Fitting an antibody to a PepSY domain

How does an antibody grip a surface that is both charged and greasy? This site, on a PepSY domain-containing protein from Alphaproteobacteria, has a helix that carries aspartates alongside nonpolar side chains, with a strand nearby. Charges need partners to offset the water they lose on binding, while nonpolar groups need a close fit. All structures and outcomes here come from computation, so treat them as plausible guesses that no experiment has checked.

The target: MLAADEHDDVLKAIKRGELMSYAKIKRIAESKLNGVVVGQQLRRTNRGWQYDLRIRRKDGKVLVAIVDARTGRIVATR

The starting antibody Fv: VH: EVQLVESGGGLVQPKGSLKLSCAASGFTFSDYLMNWVRQAPGKGLEWVARIRRKSRNYVTYYADSVKDRFTISRDDSQSMLYLQMNNLKTEDTAMYYCVRDGTSYWGQGTSVTVSS VL: DIQMTQSPASLSASVGETVTITCRASGNAYQFVAWFQQKQGKSPQLLVYNANTLKDGVPSRFSGSGSGTQYSLKINSLQPEDFGSYYCQHTGSRSSTFGGGTKLEIK

Here is the predicted structure of the unmutated complex.
């Protein structure tokens, strides 16, 4: 869960182009994984911001995609 | 288990003062932003004040309705949150809740009644 | 700074029905929206945070959605224990704001 202290940092980072908006991240992940995002969590890591996305695929399975919030690159799925 | 226990509420006359306390346990208190939220009888929730954690220099913010009358503070060594309320008005009558961060854990509240 | 306009103010529905409660933010809330349930005489309880993430232990019949200025809480297959008041909240770094609340009455 992202702490309230970090909301302003996230907003500034979006405005400076240092991380993508959730809307863009969602579109990228849904396109690449052929599914629908059904949950999300933004978290700060040692390497920057990451989204953990819960994605329901057409076969009904739900996977977790770990997405680099700056680039939109999917760094892992599980 | 996270616990937040408010105390210090009571009956007070207009223009009076009261200090609320919140005892925290079950987590590392100094790592969290803390809030006071209130609810007037039969009314909705109203955010009152916020104090950031030590790593954010304990910066405070207030709702306009209480600015310059209320002071939020914390004592990380005792895991305590405080709300000093001065120049109280009848519209300050409410249940006051201690809230960890903005989201997940609420105390049971302490009741403040401001009446002549 | 962000004001939350919640609707409806009250709602009656039967067990088994699906209901939706909405909040409109006065500006982009950037997914920093939470939903709370409050039963009479009790403290509020978190249901959904970050607009669409269900808190652990909350039944899956609850779901949140939205982006930008429009956010919703949906309750599928209402149960008797779902009656009470519901609030949305926007949390910024400087302040939080709550919607006006929705009283949900189950028939």
């Amino acid at each position: 869960m992202l702490a309230a202290d970090e909301h302003d940092d996230v907003l500034k980072a979006i405005k400076r182009g240092e991380l993508m908006s959730y809307a863009k991240i969602k579109r990228i992940a849904e396109s690449k994984l052929n599914g629908v995002v059904v949950g999300q969590q933004l978290r700060r890591t040692n390497r920057g911001w990451q989204y953990d996305l819960r994605i329901r695929r057409k076969d009904g399975k739900v996977l977790v995609a770990i997405v680099d919030a700056r680039t939109g690159r999917i760094v892992a799925t599980r | 288990e996270v616990q937040l226990v408010e105390s210090g509420g009571g009956l007070v006359q207009p223009k009076g003062s009261l200090k609320l306390s919140c005892a925290a346990s079950g987590f590392t208190f100094s790592d969290y932003l803390m809030n006071w939220v209130r609810q007037a009888p039969g009314k909705g929730l109203e955010w009152v004040a916020r104090i950031r954690r030590k790593s954010r220099n304990y910066v405070t913010y207030y709702a306009d309705s209480v600015k310059d009358r209320f002071t939020i503070s914390r004592d990380d060594s005792q895991s305590m949150l405080y709300l000093q309320m001065n120049n109280l008005k009848t519209e300050d009558t409410a249940m006051y809740y201690c809230v960890r961060d903005g989201t997940s854990y609420w105390g049971q509240g302490t009741s403040v009644t401001v009446s002549s | 700074d962000i004001q939350m306009t919640q609707s409806p103010a009250s709602l009656s529905a039967s067990v088994g029905e699906t209901v939706t409660i909405t909040c409109r933010a006065s500006g982009n809330a950037y997914q920093f929206v939470a939903w709370f349930q409050q039963k009479q005489g009790k403290s509020p309880q978190l249901l959904v945070y970050n607009a669409n993430t269900l808190k652990d232990g909350v039944p899956s019949r609850f779901s949140g959605s939205g982006s930008g200025t429009q956010y919703s809480l949906k309750i599928n297959s209402l149960q008797p224990e779902d009656f009470g008041s519901y609030y949305c909240q926007h949390t910024g770094s400087r302040s939080s704001t709550f919607g006006g609340g929705t009283k949900l009455e189950i028939k």

Numbering runs sequentially along each chain. Antibody residues are marked VH or VL, and unmarked residues belong to the target. At the start, arginines in VH CDR-H2 pair with D5 and D9, CDR-H3 meets the target's N-terminus, CDR-L1 lies against the helix, and CDR-L2 reaches the strand at Q40. Each step alters the working design, the best so far, and is compared with it.

Step 1. What happens with VL Y30E + N50Q?

Prediction: the variant comes out far ahead. In CDR-L1, VL Y30 lay against L11 and I14. Glutamate keeps those contacts, reaches S21 and hydrogen-bonds to the backbone of Y22, suggesting that this spot suits a carbon stem with a polar tip. In CDR-L2, the longer VL Q50 keeps the backbone hydrogen bond to Q40 and adds contact with L2. VL F32 also trades L2 for L42. Either change could be responsible, and both enter the working design.

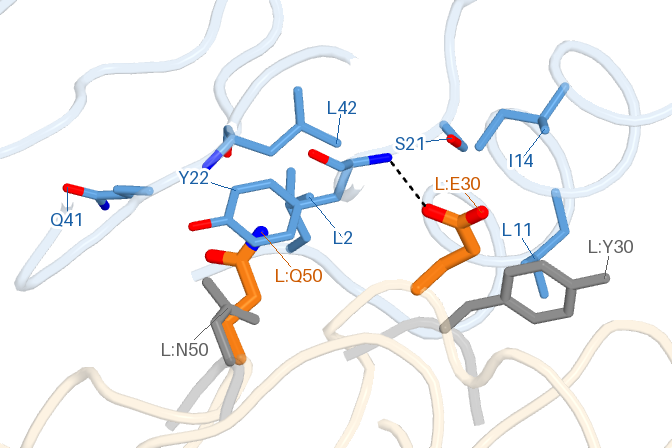
VL Y30E + N50Q near L2, L11, I14, S21, Y22 and L42, with old side chains gray, new ones orange and target residues blue. In every panel, a dashed line is a polar contact in that particular model; the text follows the consensus of the predictions, so the two can differ.

Step 2. How does VL F32Q + Y49M fare?

Prediction: it falls far behind, with no reliable placement on the target. VL F32, in CDR-L1, sat against H7, V10, L11 and L42, and the framework residue VL Y49 against M1. A polar amide is probably a poor substitute for a ring in that largely nonpolar patch, though the pair cannot be separated.

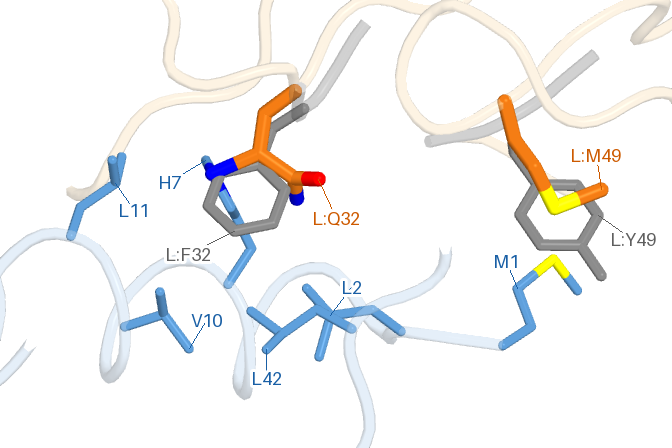
VL F32Q + Y49M beside M1, H7, V10, L11 and L42.

Step 3. What about VH R53M + D101N with VL G92N?

Prediction: this lands far behind, and its binding mode is uncertain. Methionine cannot form the salt bridge that VH R53 made with D5. VH D101, in CDR-H3 against A3, loses its charge too, while VL G92 in CDR-L3, which only grazed L11, gains a side chain. Any of these could contribute.

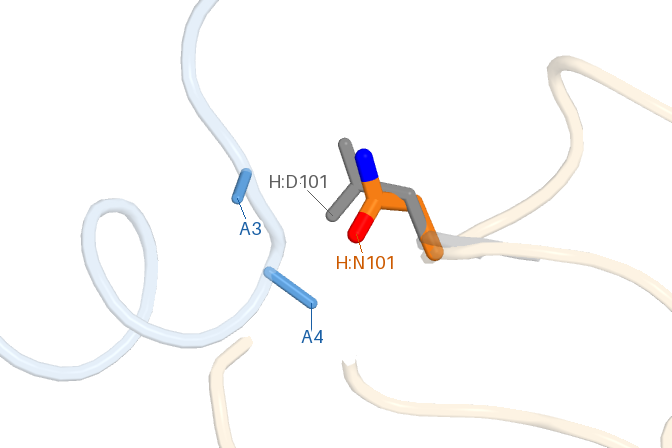
VH D101N near A3 and A4, with the variant laid onto the earlier pose.

Step 4. Where does VL E30V + T91Y + S93R lead?

Prediction: far behind, in a shifted pose. VL V30 touches H7, V10 and L11, giving up I14, S21 and the hydrogen bond to Y22. In CDR-L3, VL Y91 adds M1 to its contact with A4, and VL R93 forms a salt bridge with D8, where serine had simply rested. But VH R52 and VH R56 lose their bridges to D8 and D9. Attractive new contacts may not repay what a shift disrupts.

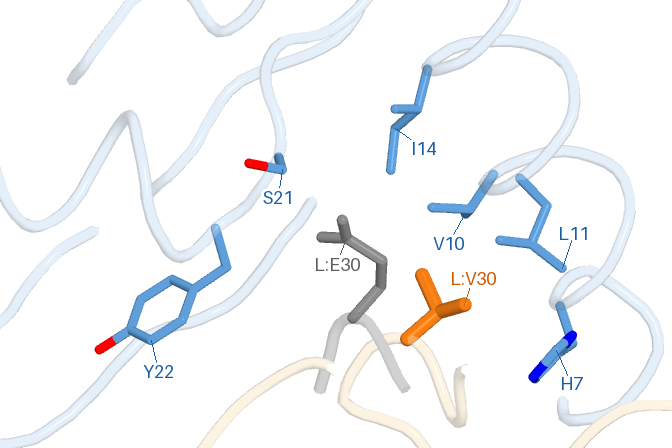
VL E30V among H7, V10, L11, I14, S21 and Y22.

Step 5. Does VL Y49A + N52L make a difference?

Prediction: it comes out about level, so the working design stays. Alanine still touches M1, suggesting that the ring of VL Y49 is dispensable in this pairing. In CDR-L2, leucine replaces VL N52's hydrogen bond to the Q40 backbone with packing against Q40 and keeps contact with G39. The changes may be mild, or they may offset each other.

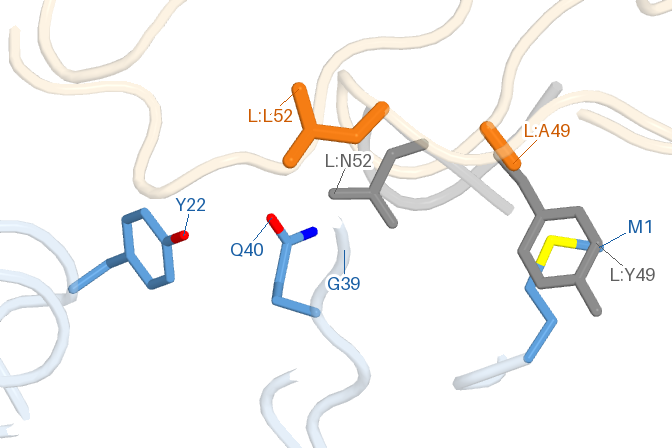
VL Y49A + N52L with M1, Y22, G39 and Q40.

Step 6. What follows from VH R53N + D101L with VL Q31Y?

Prediction: the design drops far behind. The short, neutral VH N53 hardly reaches D5, and that salt bridge is gone. VH L101 gives up A3 and only brushes A4. In CDR-L1, VL Y31 keeps glutamine's contact with Y22 but loses Q40. VH R52 gains a bridge to D9, which apparently does not make up for these losses.

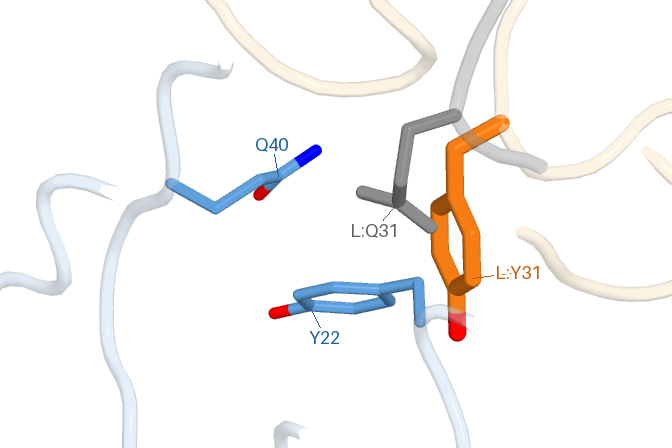
VL Q31Y next to Y22 and Q40.

Step 7. How about VH D101F with VL F32S + T53E?

Prediction: it finishes far behind, without a dependable pose. A bulky ring replaces the VH aspartate beside A3, a small serine replaces the VL ring on the nonpolar patch, and a charge appears at VL 53, which scarcely met Q40. Crowding in one place and a gap in another are plausible causes.

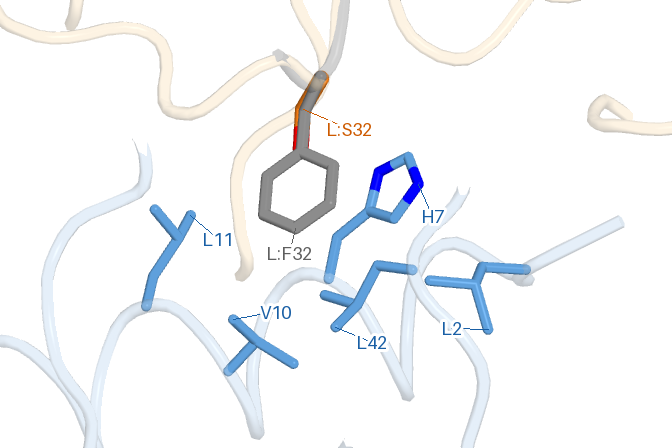
VL F32S near L2, H7, V10, L11 and L42, overlaid on the earlier pose.

Step 8. What does VL F32L + S93A do?

Prediction: it comes out behind. Leucine keeps H7 and L11 but misses V10 and L42, which phenylalanine reached. VL A93 retains only a faint touch on D8, and VL N52 loses its hold on the strand. Nonpolar character alone may not suffice at VL 32, although the alanine could share the cost.

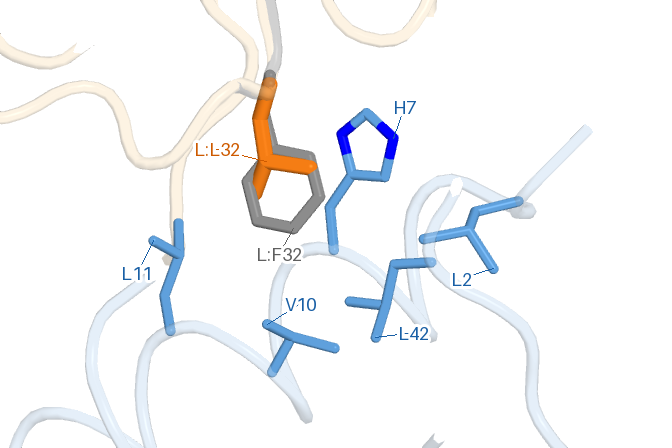
VL F32L with L2, H7, V10, L11 and L42.

Step 9. And VH R56D with VL N28L + E30Q?

Prediction: the variant ends far behind, and no clear pose emerges. VH R56 lay on D5 and paired with D9, so aspartate there probably turns attraction into repulsion. VL Q30 also removes the charge beside the Y22 backbone, while VL N28 in CDR-L1 had no steady contact to lose.

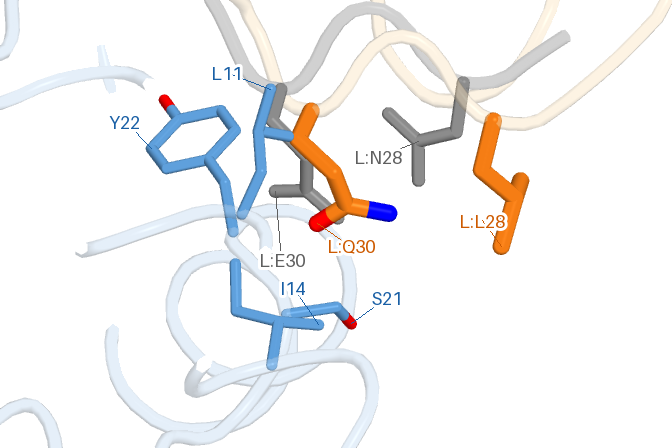
VL N28L + E30Q near L11, I14, S21 and Y22.

Step 10. What comes of VH S104D with VL T91I + G92P?

Prediction: this one moves ahead, and all three changes are carried forward. VL P92 rests on H7 and L11, where glycine only skimmed L11, and its ring may also stiffen CDR-L3. VL I91 touches A4 more lightly than threonine did, and VH D104 in CDR-H3 keeps serine's contact with M1. The proline offers a tempting explanation, but its effect is not isolated.

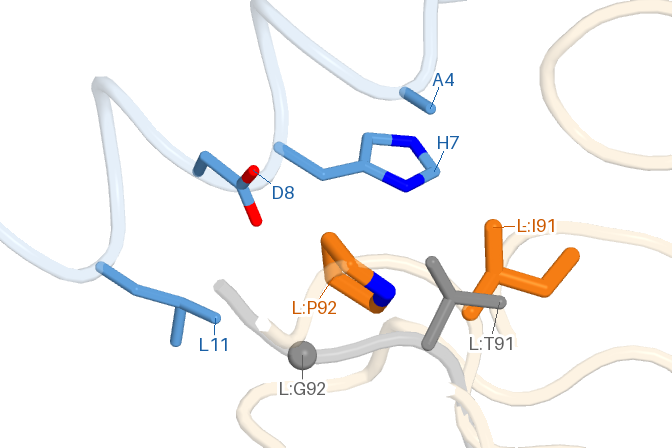
VL T91I + G92P beside A4, H7, D8 and L11.

Step 11. How does VH L33P + R53K with VL N52H compare?

Prediction: it slips behind. Lysine keeps the positive charge of VH R53 but not its salt bridge to D5, perhaps because it is shorter and lacks arginine's broad tip. Proline in CDR-H1 loses the faint contact of VH L33 with A4. VL H52 sits more closely on G39 and Q40 than asparagine did, evidently without compensating.

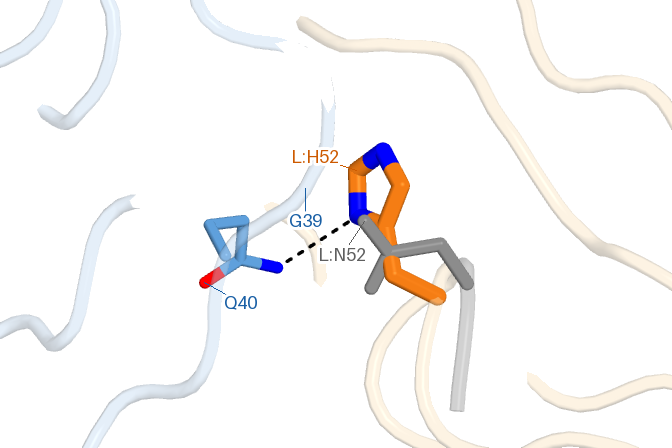
VL N52H against G39 and Q40.

Step 12. What happens with VH D101I and VL Y49M + Q50Y?

Prediction: it trails far behind, with no trustworthy placement. VH D101 touched A3 and hydrogen-bonded to the A4 backbone, which an isoleucine side chain cannot do. VL Y49 lay on M1, and VL Q50 made a backbone hydrogen bond to Q40, where a bulky tyrosine might disturb the fit.

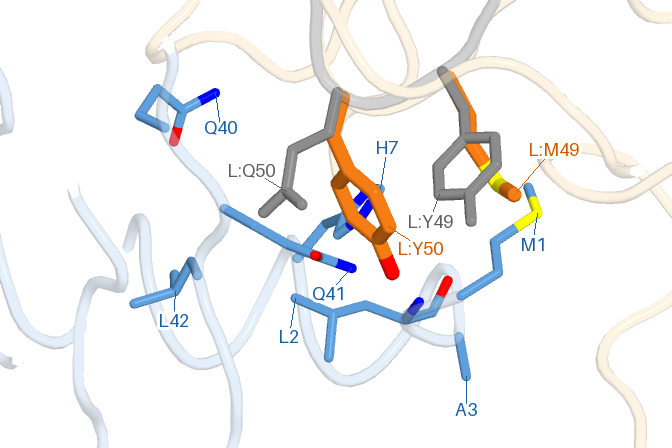
VL Y49M + Q50Y near M1, L2, H7, Q40 and L42, superposed on the earlier pose.

Step 13. What of VH L33H + D104G with VL F32M?

Prediction: far behind, with the pose unresolved. Methionine is nonpolar but lacks the flat, rigid face that VL F32 presented to the helix and L42. Meanwhile VH 104 loses its side chain beside M1, and VH 33 becomes more polar near A4 and D5. The cause cannot be narrowed further.

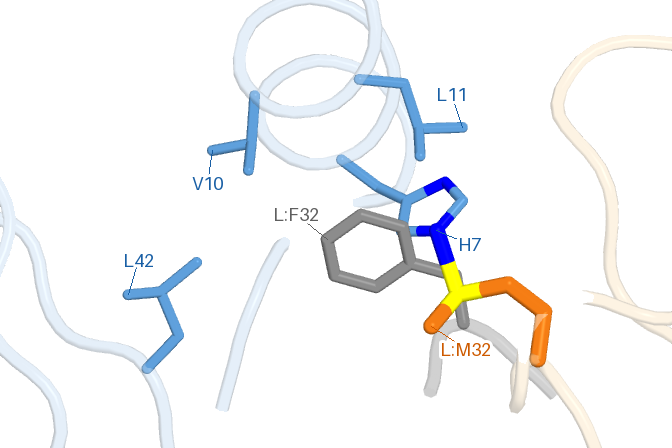
VL F32M with H7, V10, L11 and L42.

Step 14. Where does VH L33E + R52K with VL F32S end up?

Prediction: it comes out far behind and finds no convincing pose. VH E33 brings negative charge near D5, and lysine may not reproduce the bridge from VH R52 to that aspartate, while remaining positive near K12. The VL ring is gone as well.

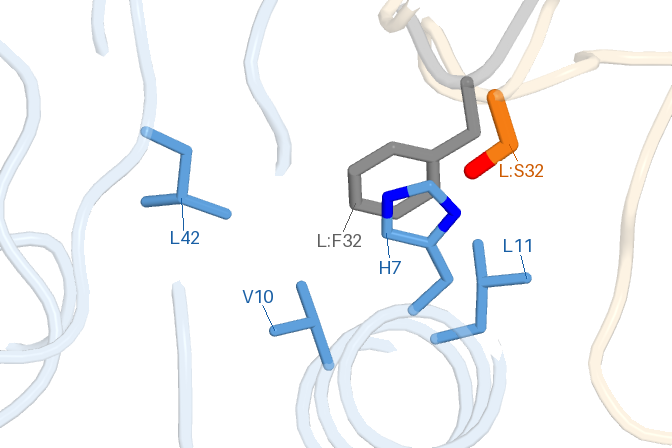
VL F32S by H7, V10, L11 and L42, placed on the earlier pose.

Step 15. How does VH D104V with VL F32S do?

Prediction: it too lands far behind, its placement in doubt. Valine might seem a reasonable neighbor for M1, which VH D104 touched, but the simultaneous loss of the VL ring from the nonpolar patch hides whatever it does.

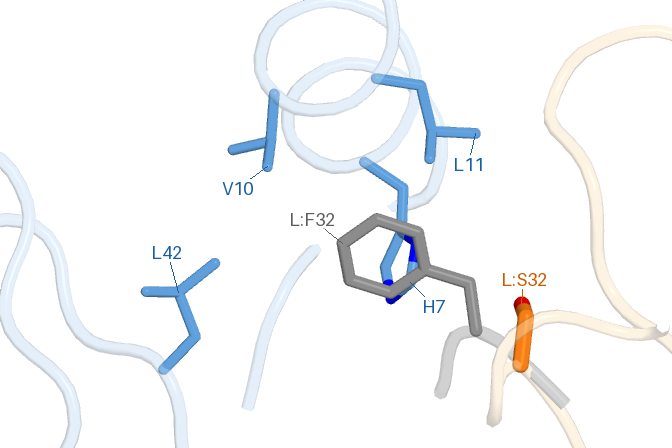
VL F32S facing H7, V10, L11 and L42.

Step 16. What results from VH R53Y + G102F?

Prediction: the pair falls far behind, with no settled binding mode. Tyrosine removes the charge that VH R53 offered D5. In CDR-H3, VH G102 only just met A4, and there may be too little room there for a phenyl ring.

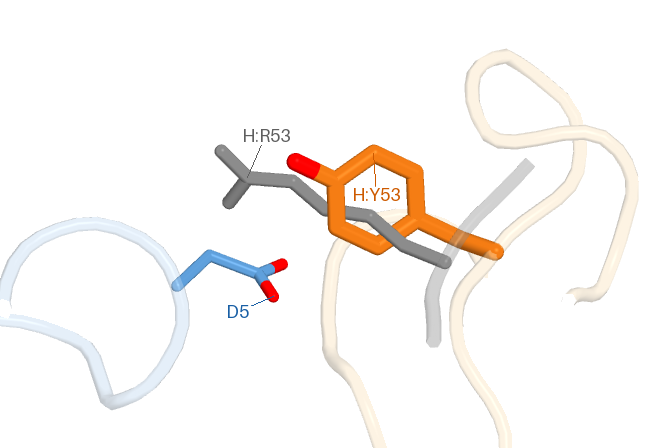
VH R53Y near D5, with the variant laid onto the earlier pose.

Step 17. What does VL F32S do alone?

Prediction: it comes out far behind. Serine touches and hydrogen-bonds to H7 but abandons V10, L11 and L42, and neighboring VL Q31 loses Q40. One new hydrogen bond apparently cannot replace broad nonpolar packing. This change could by itself account for steps 7, 14 and 15, which therefore say little about their other changes.

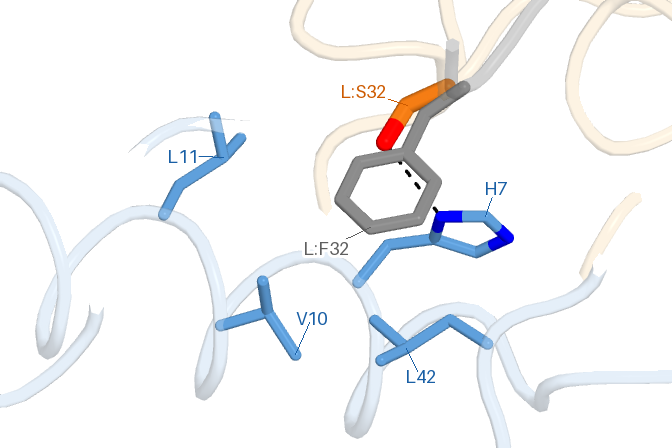
VL F32S alongside H7, V10, L11 and L42.

Step 18. And VH G102A alone?

Prediction: it comes out ahead and is kept. The added methyl group packs on A4, which glycine scarcely reached. VH L33 also settles against A4, and VL N28 and VL E30 gain hydrogen bonds to S21. Together with step 16, this suggests a small gap that takes a methyl group but perhaps not a ring.

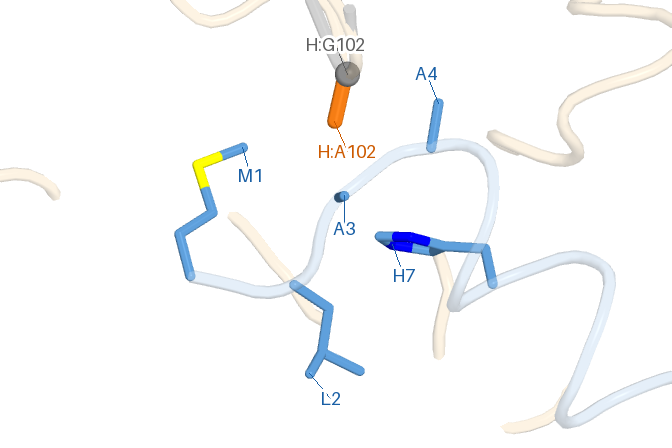
VH G102A near M1, L2, A3, A4 and H7.

This last working design is the best overall. It carries VH G102A + S104D and VL Y30E + N50Q + T91I + G92P, and comes out far ahead of the start in the prediction, with a confidently modelled interface.

The final design: VH: EVQLVESGGGLVQPKGSLKLSCAASGFTFSDYLMNWVRQAPGKGLEWVARIRRKSRNYVTYYADSVKDRFTISRDDSQSMLYLQMNNLKTEDTAMYYCVRDATDYWGQGTSVTVSS VL: DIQMTQSPASLSASVGETVTITCRASGNAEQFVAWFQQKQGKSPQLLVYQANTLKDGVPSRFSGSGSGTQYSLKINSLQPEDFGSYYCQHIPSRSSTFGGGTKLEIK

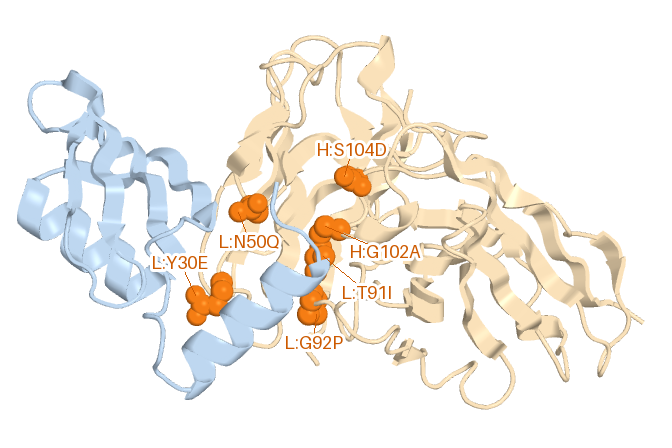
The final complex, with the target pale blue, the antibody pale orange and side chains that differ from the start as orange spheres.

So what does this target want? The clearest evidence comes from the single changes: the predictions favor phenylalanine at VL 32, spanning L2, H7, V10, L11 and L42, and a small alanine at VH 102 against A4.

With less certainty, since these were changed in groups, they favor arginines at VH 52, 53 and 56 facing D5, D8 and D9, and aspartate at VH 101 to meet the A4 backbone. They also favor VL E30, with its stem on L11 and I14 and its tip at S21 and Y22, paired with VL Q50 at L2 and Q40. VH D104, VL I91 and VL P92 are supported only as a set, while VL 49 and 52 appear more tolerant.

The predictions argue against shrinking the VL 32 ring or making it polar, and more tentatively against removing or reversing the positive charges of CDR-H2, crowding CDR-H3, or adding contacts that pull the antibody out of its pose.